Engineer: A phenylalanine juts from a helix near the end of our target, an HTH LuxR-type domain-containing protein from Paenibacillus. The binder is a 91-residue minibinder.

Target: MSLVTPIICWIRLNVIRNAMISSQSMGAGISEIHFTKRELELLVLIMEGSSNEEIAQMLMISIGTVKRYIHNIFKS

Starting binder: SPRKKRIRKMKKQFEKKIKKILKNYPELFDSAVEVLDAAEEAADDPSLAAKVIKKGQEFGKKLKEKGVPNAENISILVTAMAKLIENMAFN

Computed backbone of the complex, before any changes:
């Protein structure tokens, strides 16, 4: 388990998350699709190919909680 | 196979979500489904991963051309759905 991979992902997550939050607040305050900060973090990690285990480790939550977020974002 | 059944169930649930999101732009639904179809193929054959990227880019372009509200967030969501499908086969 490389220390560099989690640190680089965390930096990229913060940059992308801040850009996405700013975009959502400006144009989509009443739109049908908004993501919370935690949801944006999850989406970035998914798009980078992270496994559920890796996501759980990086966000410091259980694998069950990761699966719940996935269900809420993608299947509800 | 059980894994293939699981992927199909996952894809059907994602399509249901996409249909809801694109209710005002039904002409774009097939393009979004094409991204998920490509991801399902890539789950069985990783050499097809480039096709997933191509289909995702085509869908994103159509969203922008049609002026769909929240095009970036919709594109992100469908791309993440595709990645979840691909990873199911290798995790």
């Amino acid at each position: 388990m490389s220390l560099v991979t989690p640190i680089i992902c965390w930096i990229r997550l913060n940059v992308i998350r801040n850009a996405m939050i700013s975009s959502q607040s400006m144009g989509a305050g009443i739109s049908e699709i908004h993501f919370t900060k935690r949801e944006l973090e999850l989406l970035v990690l998914i798009m980078e190919g992270s496994s559920n285990e890796e996501i759980a480790q990086m966000l410091m939550i259980s694998i069950g909680t990761v699966k719940r977020y996935i269900h809420n974002i993608f299947k509800s | 196979s059980p894994r293939k059944k699981r992927i199909r169930k996952m894809k059907k649930q994602f399509e249901k979500k996409i249909k809801k999101i694109l209710k005002n732009y039904p002409e774009l639904f097939d393009s979004a489904v094409e991204v998920l179809d490509a991801a399902e193929e890539a789950a069985d054959d990783p050499s097809l991963a480039a096709k997933v990227i191509k289909k995702g880019q085509e869908f994103g372009k159509k969203l922008k051309e049609k002026g769909v509200p929240n095009a970036e967030n919709i594109s992100i969501l469908v791309t993440a759905m595709a990645k979840l499908i691909e990873n199911m086969a290798f995790n």

Analyst: That is the target's Phe74. All structures and outcomes here come from prediction, not measurement, and real binding may differ. Each variant is compared with the reference, the best design so far.

Engineer: Take the binder's Asn73→Gln, in helix 4. The start has no reliable pose, so Asn73 has no assignable contacts. Is this predicted to strengthen or weaken binding?

Analyst: Predicted to strengthen it, so this becomes the reference. Gln73 hydrogen-bonds to the target's Ala19 backbone and rests against Ala19, Ile33, Phe35 and Leu40. Its extra reach may help in this background.

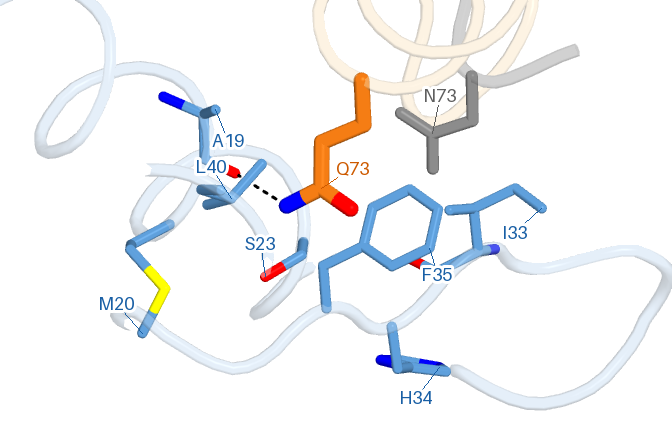
Asn73→Gln, old side chain gray and new orange, with target residues including Ala19, Ile33 and Phe35 in blue. In every panel, a dashed line is a polar contact in that particular model; a bond that most other predictions lack is treated as absent in the text.

Engineer: Phe14, in helix 1, lies against the target's Phe74. With Phe14→Pro, is binding tightened or loosened?

Analyst: Greatly loosened, by the prediction, with no dependable pose. Proline removes the aromatic ring and probably disrupts the helix.

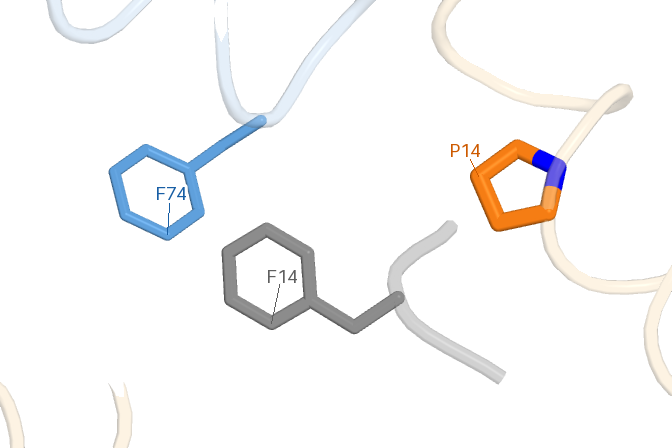
Phe14→Pro, overlaid on the earlier pose, beside target Phe74.

Engineer: Leu77 touches the target's Phe35 and Phe74. Does Leu77→Ile bind more tightly than the reference?

Analyst: No, less tightly in the model, and the pose becomes uncertain. Branching next to the backbone may fit those rings poorly.

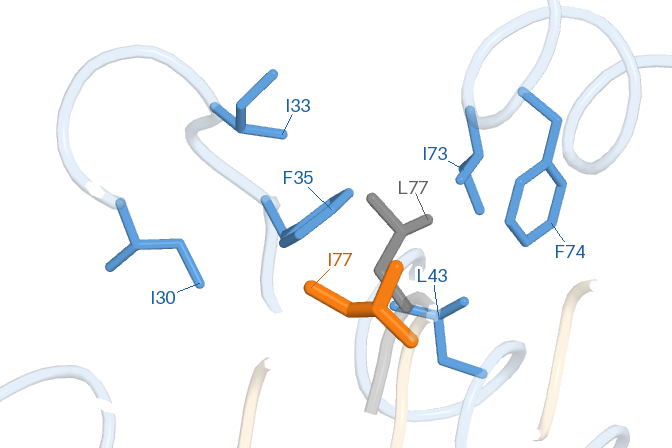
Leu77→Ile near target Phe35 and Phe74.

Engineer: Consider Lys17→Leu, Leu77→Phe and Ala80→Pro together. On the target, Lys17 grazes Ile73, Phe74 and Ser76, Leu77 meets both phenylalanines, and Ala80 meets Ile46 and Phe74. Would this variant be preferred?

Analyst: No, the reference is predicted to bind far better. No clear pose emerges. Proline within helix 4 is a suspect, but the mutations cannot be separated.

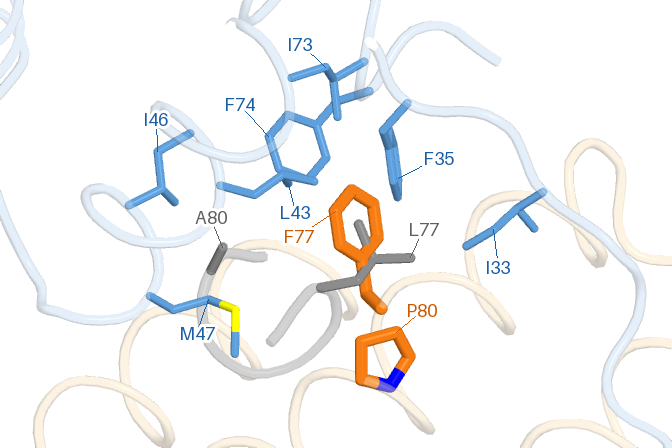
Leu77→Phe and Ala80→Pro near target Phe35, Ile46 and Phe74.

Engineer: Ile76 sits against the target's Leu43 and Met47. Tag Ile76→Tyr: better, worse or tie?

Analyst: Worse in predicted binding, without a settled pose. Tyrosine may be too bulky for this nonpolar patch.

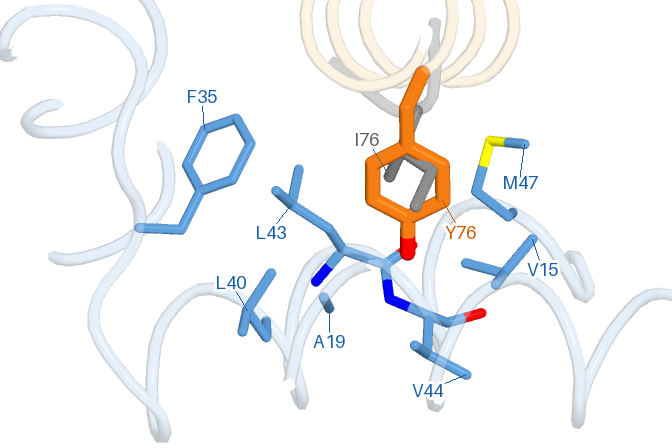
Ile76→Tyr near target Leu43 and Met47.

Engineer: Back to Phe14, against the target's Phe74. Should Phe14→Tyr strengthen or weaken binding?

Analyst: It is predicted to strengthen it, and is carried forward. Tyr14 keeps the ring contact, and the binder's Lys17 gains a hydrogen bond to the target's Ser76 backbone. The hydroxyl has no evident target partner, so its contribution is unclear.

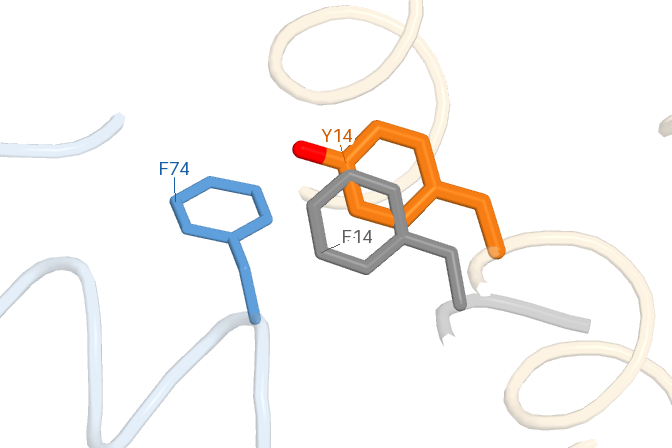
Phe14→Tyr beside target Phe74.

Engineer: Met81 also touches the target's Phe74. Does Met81→Ala tighten or loosen binding?

Analyst: Tightens it, the model suggests, giving a new reference. Ala81 still reaches Phe74, although the binder loses that Lys17 bond and Ala80's contact with Phe74. A smaller side chain may let the ring settle more comfortably.

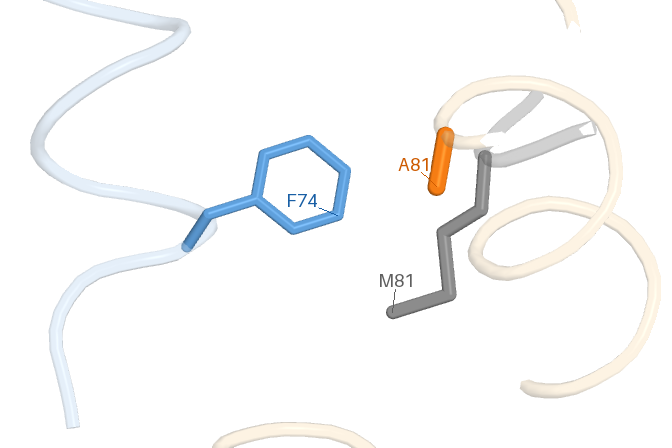
Met81→Ala beside target Phe74.

Engineer: Gln13 brushes the target's His71, Phe74 and Lys75. Does Gln13→Arg bind more tightly?

Analyst: No, about as tightly in the prediction, so the reference stands. Arg13 only skims Phe74. The binder's Asn70 and Gln73 pick up the target's Ser23 and Leu40 respectively, without apparent benefit.

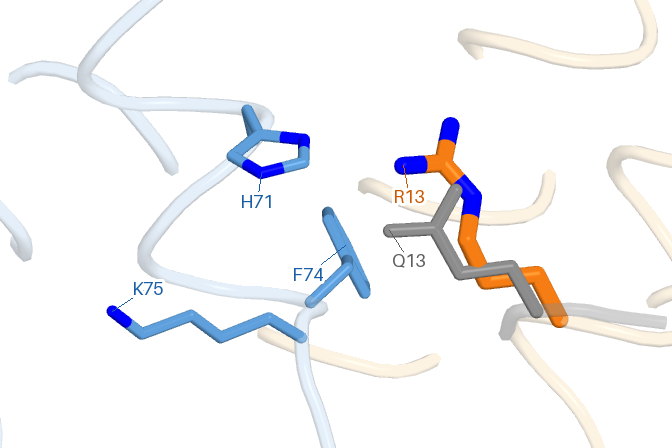
Gln13→Arg near target His71, Phe74 and Lys75.

Engineer: Now combine Gln13→Arg, Gln73→Asn and Thr79→Ile. Besides Gln13's light contacts, Gln73 bonds to the target's Ala19 backbone and touches Phe35, while Thr79 touches its Met47. Would this be preferred?

Analyst: Yes, it is expected to bind better, and all three stay. Asn73 bonds to the target's Ile33 backbone and contacts Ile33 and Phe35, while Ile79 spans its Ile11 and Met47. The binder's Glu72 gains a hydrogen bond to the target's Asn18, though Lys23 loses a salt bridge to the target's Glu32. Arg13 alone was neutral, pointing toward the other two, but neither is isolated.

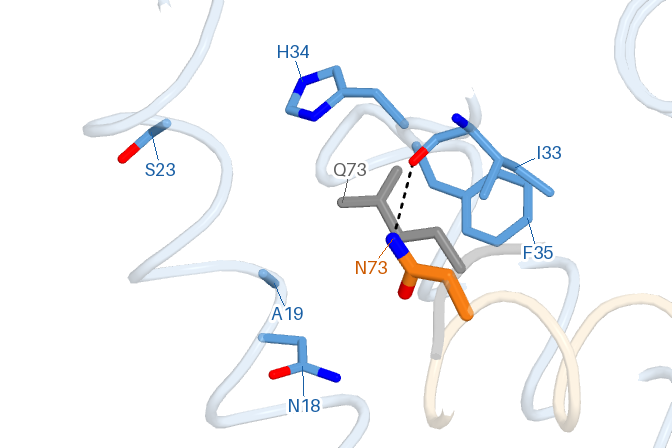
Gln73→Asn near target Ala19, Ile33 and Phe35.

Engineer: Ala81 rests on the target's Phe74. How would you tag Ala81→Met in this background?

Analyst: Far worse for predicted binding. Met81 touches Phe74, but the binder's Lys17, Ile76 and Leu84 lose contacts with the target's Lys75, Phe35 and Ile70 respectively. Crowding would explain both results at this position.

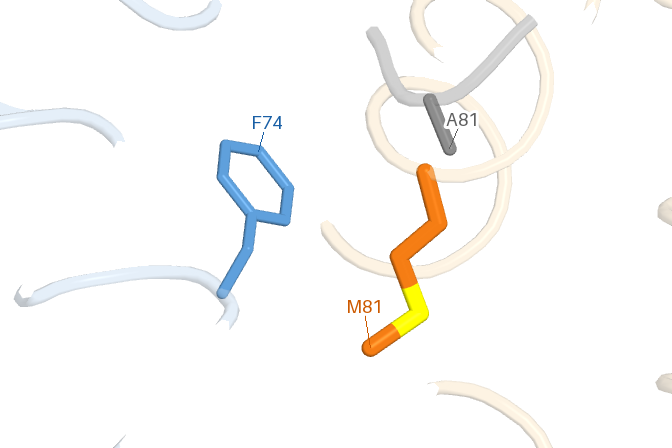
Ala81→Met beside target Phe74.

Engineer: Lys16 leans on the target's Ser76. Is Lys16→Val predicted to strengthen or weaken binding?

Analyst: Neither; predicted binding stays about level, and Lys16 remains. Val16 hardly reaches Ser76, and the binder's Glu72 loses its bond to the target's Asn18. Neither contact seems essential.

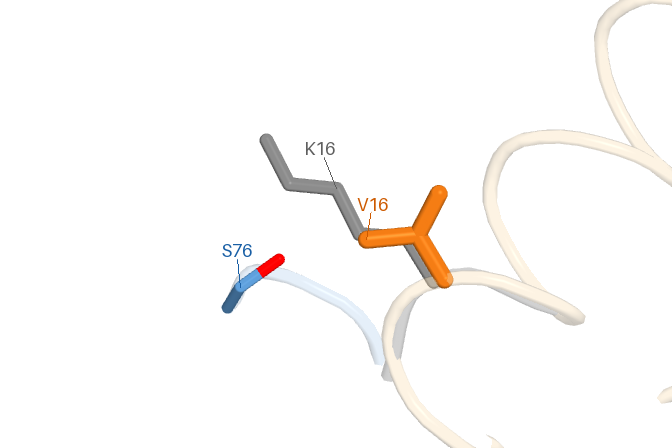
Lys16→Val beside target Ser76.

Engineer: Asn73 bonds to the target's Ile33 backbone and touches Ile33 and Phe35. With Asn73→Glu, tightened or loosened?

Analyst: Sharply loosened, in the model. Glu73 still touches Phe35 but bonds to the target's Asn18 instead, and the binder's Asn70 loses its hold on the target's Ser31. A carboxylate cannot donate a hydrogen bond as an amide can, and its charge may suit these nonpolar neighbors poorly.

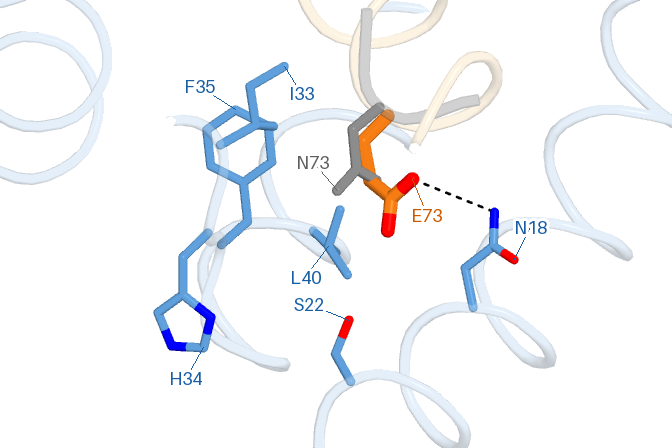
Asn73→Glu near target Asn18, Ile33 and Phe35.

Engineer: From those same contacts, does Asn73→Trp bind more tightly?

Analyst: No, much less tightly by prediction. Trp73 covers the target's Ile33, Phe35 and Leu40, but the backbone bond disappears, the pose moves, and the binder's Asn70 again releases the target's Ser31. Bulk apparently cannot replace that polar fit.

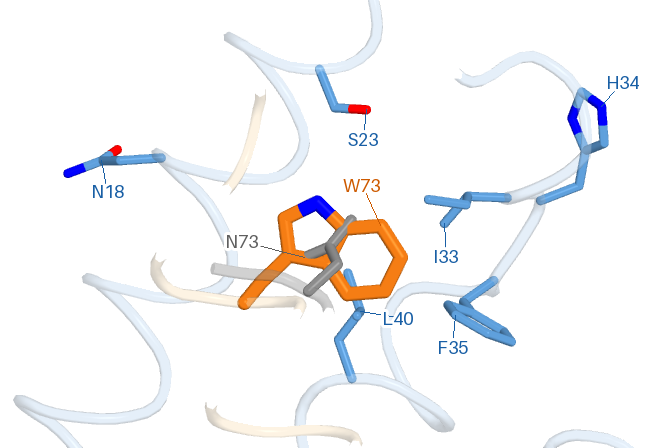
Asn73→Trp near target Ile33, Phe35 and Leu40.

Engineer: Lys83 lies across the target's Ile46 and Met47. Would Lys83→Phe be preferred?

Analyst: No, the reference is predicted to bind much better, and the variant has no reliable pose. Lysine may lay its flexible stem on these residues while keeping its charge in water, which a rigid ring cannot mimic.

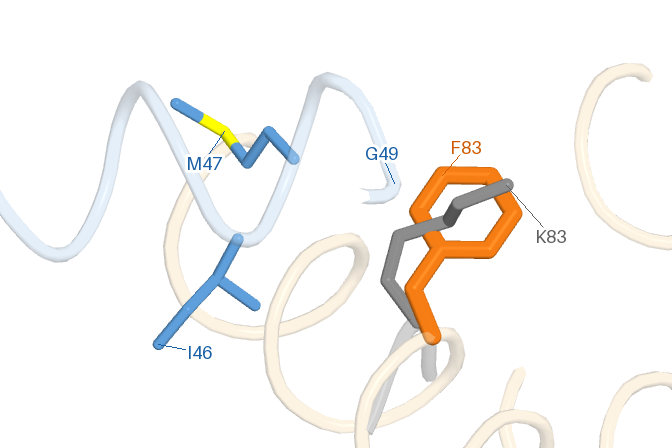
Lys83→Phe, overlaid on the earlier pose, near target Ile46 and Met47.

Engineer: Lys20 just grazes the target's Ser76. Is Lys20→Gln better, worse or a tie?

Analyst: A predicted tie, so Lys20 stays. Gln20 grazes Ser76 too, and the binder's Glu72 drops its bond to the target's Asn18. This position looks peripheral.

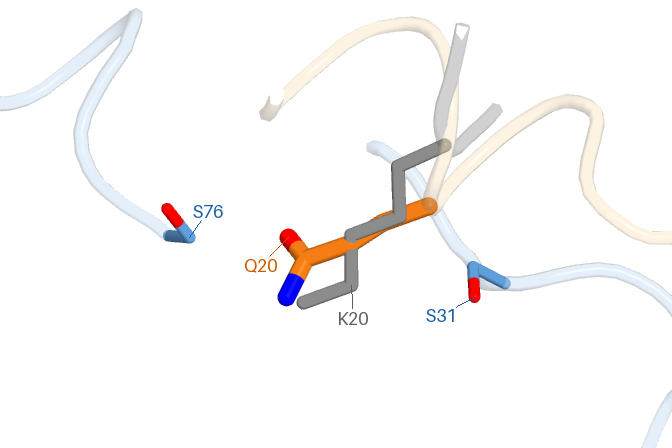
Lys20→Gln near target Ser31 and Ser76.

Engineer: Ala80 lightly touches the target's Leu43, Ile46 and Met47. Would Ala80→Ile strengthen or weaken binding?

Analyst: It is predicted to weaken it greatly, leaving no trustworthy pose. Helix 4 probably lies too close to the target here to admit a branched side chain.

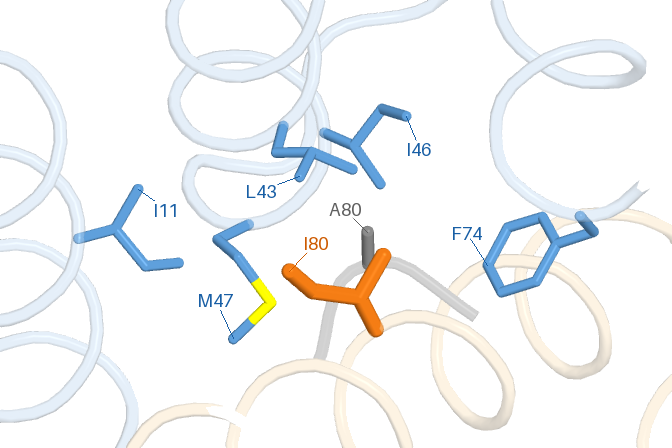
Ala80→Ile near target Leu43, Ile46 and Met47.

Engineer: Take Lys20→Thr, Asn70→His and Ile74→Ala. On the target, Lys20 skims Ser76, Ile74 skims Ile33, and the loop residue Asn70 bonds to Ser31 and the Ile33 backbone. Tightened or loosened?

Analyst: Loosened, going by the prediction. Thr20's backbone bonds to the target's Ser31 and Ala74 still skims Ile33, but His70 only brushes its Ser25, Gly27 and Ile30. Losing Asn70's bonds may outweigh gains elsewhere, though no mutation is isolated.

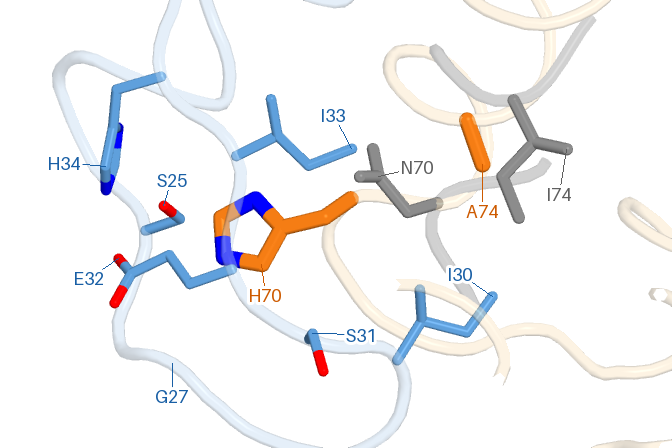
Asn70→His and Ile74→Ala near target Ile30, Ser31 and Ile33.

Engineer: Ile76 now contacts the target's Val15, Phe35, Leu43 and Met47. Does Ile76→Val bind more tightly?

Analyst: No, less tightly, as modelled. Val76 keeps the others but misses Phe35. With tyrosine also faring worse, this pocket seems sized for isoleucine.

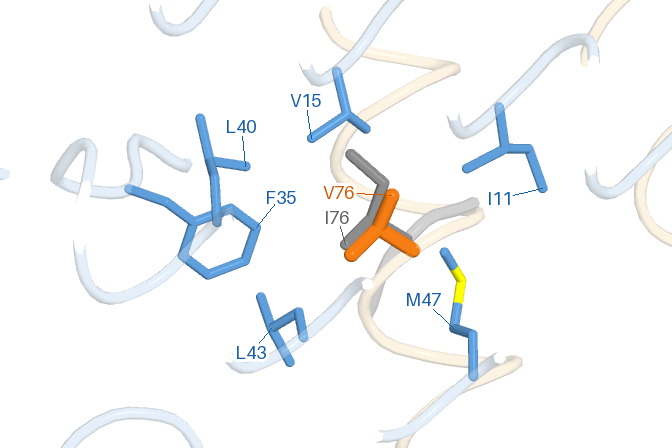
Ile76→Val near target Val15, Phe35, Leu43 and Met47.

Engineer: Consider Lys54→Glu, Lys66→Ser and Asn73→Gln. Both lysines, in helix 3, lack steady target contacts, while Asn73 holds the target's Ile33 backbone and touches Ile33 and Phe35. Would this be preferred?

Analyst: No, the reference is expected to bind far better. Positions 54 and 66 still make no steady contact. Gln73 touches Ile33 and Phe35 without the hydrogen bond, and the binder's Ile76 loses the target's Phe35. Glutamine helped earlier, so its value may depend on context, or the helix 3 mutations may be responsible.

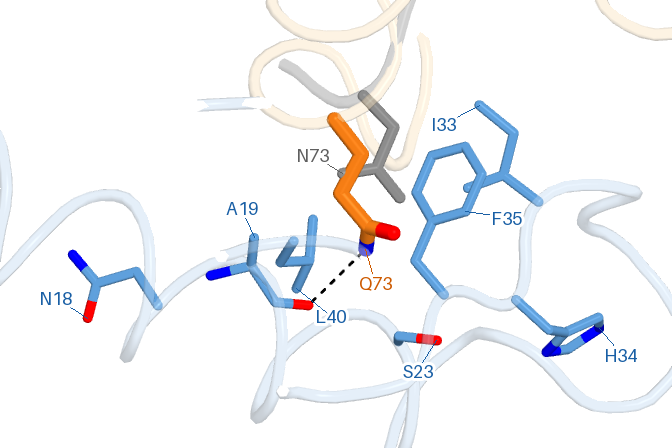
Asn73→Gln near target Ile33 and Phe35.

Engineer: Which design comes out best overall?

Analyst: The one carrying Gln13→Arg, Phe14→Tyr, Thr79→Ile and Met81→Ala, with Asn73 restored. It has a confident modelled interface and is predicted to bind far better than the start.

Final binder: SPRKKRIRKMKKRYEKKIKKILKNYPELFDSAVEVLDAAEEAADDPSLAAKVIKKGQEFGKKLKEKGVPNAENISILVIAAAKLIENMAFN

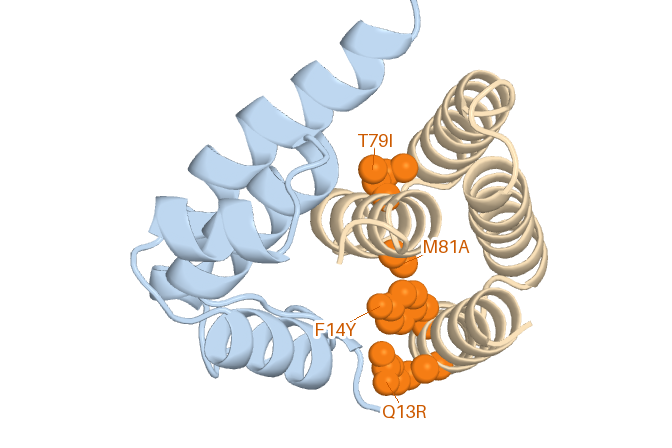
The final complex, with the target pale blue, the binder pale orange, and side chains differing from the start as orange spheres.

Engineer: What does this target want from a binder?

Analyst: The predictions favor a closely fitted, mostly nonpolar helix 4. Around the target's Phe74, they favor the binder's aromatic Tyr14, Leu77 and small Ala81, with Leu84 alongside. The target's Met47 and its neighbors take medium aliphatic side chains at binder positions 76 and 79, little Ala80 and flexible Lys83. For the target's Ser31 and Ile33 backbone, they favor the binder's short amides, Asn70 and Asn73. Binder positions 13, 16 and 20 appear more tolerant. The predictions argue against proline in the contacting helices, bulk at 80 or 81, rings at 76 or 83, and an acid or large ring at 73.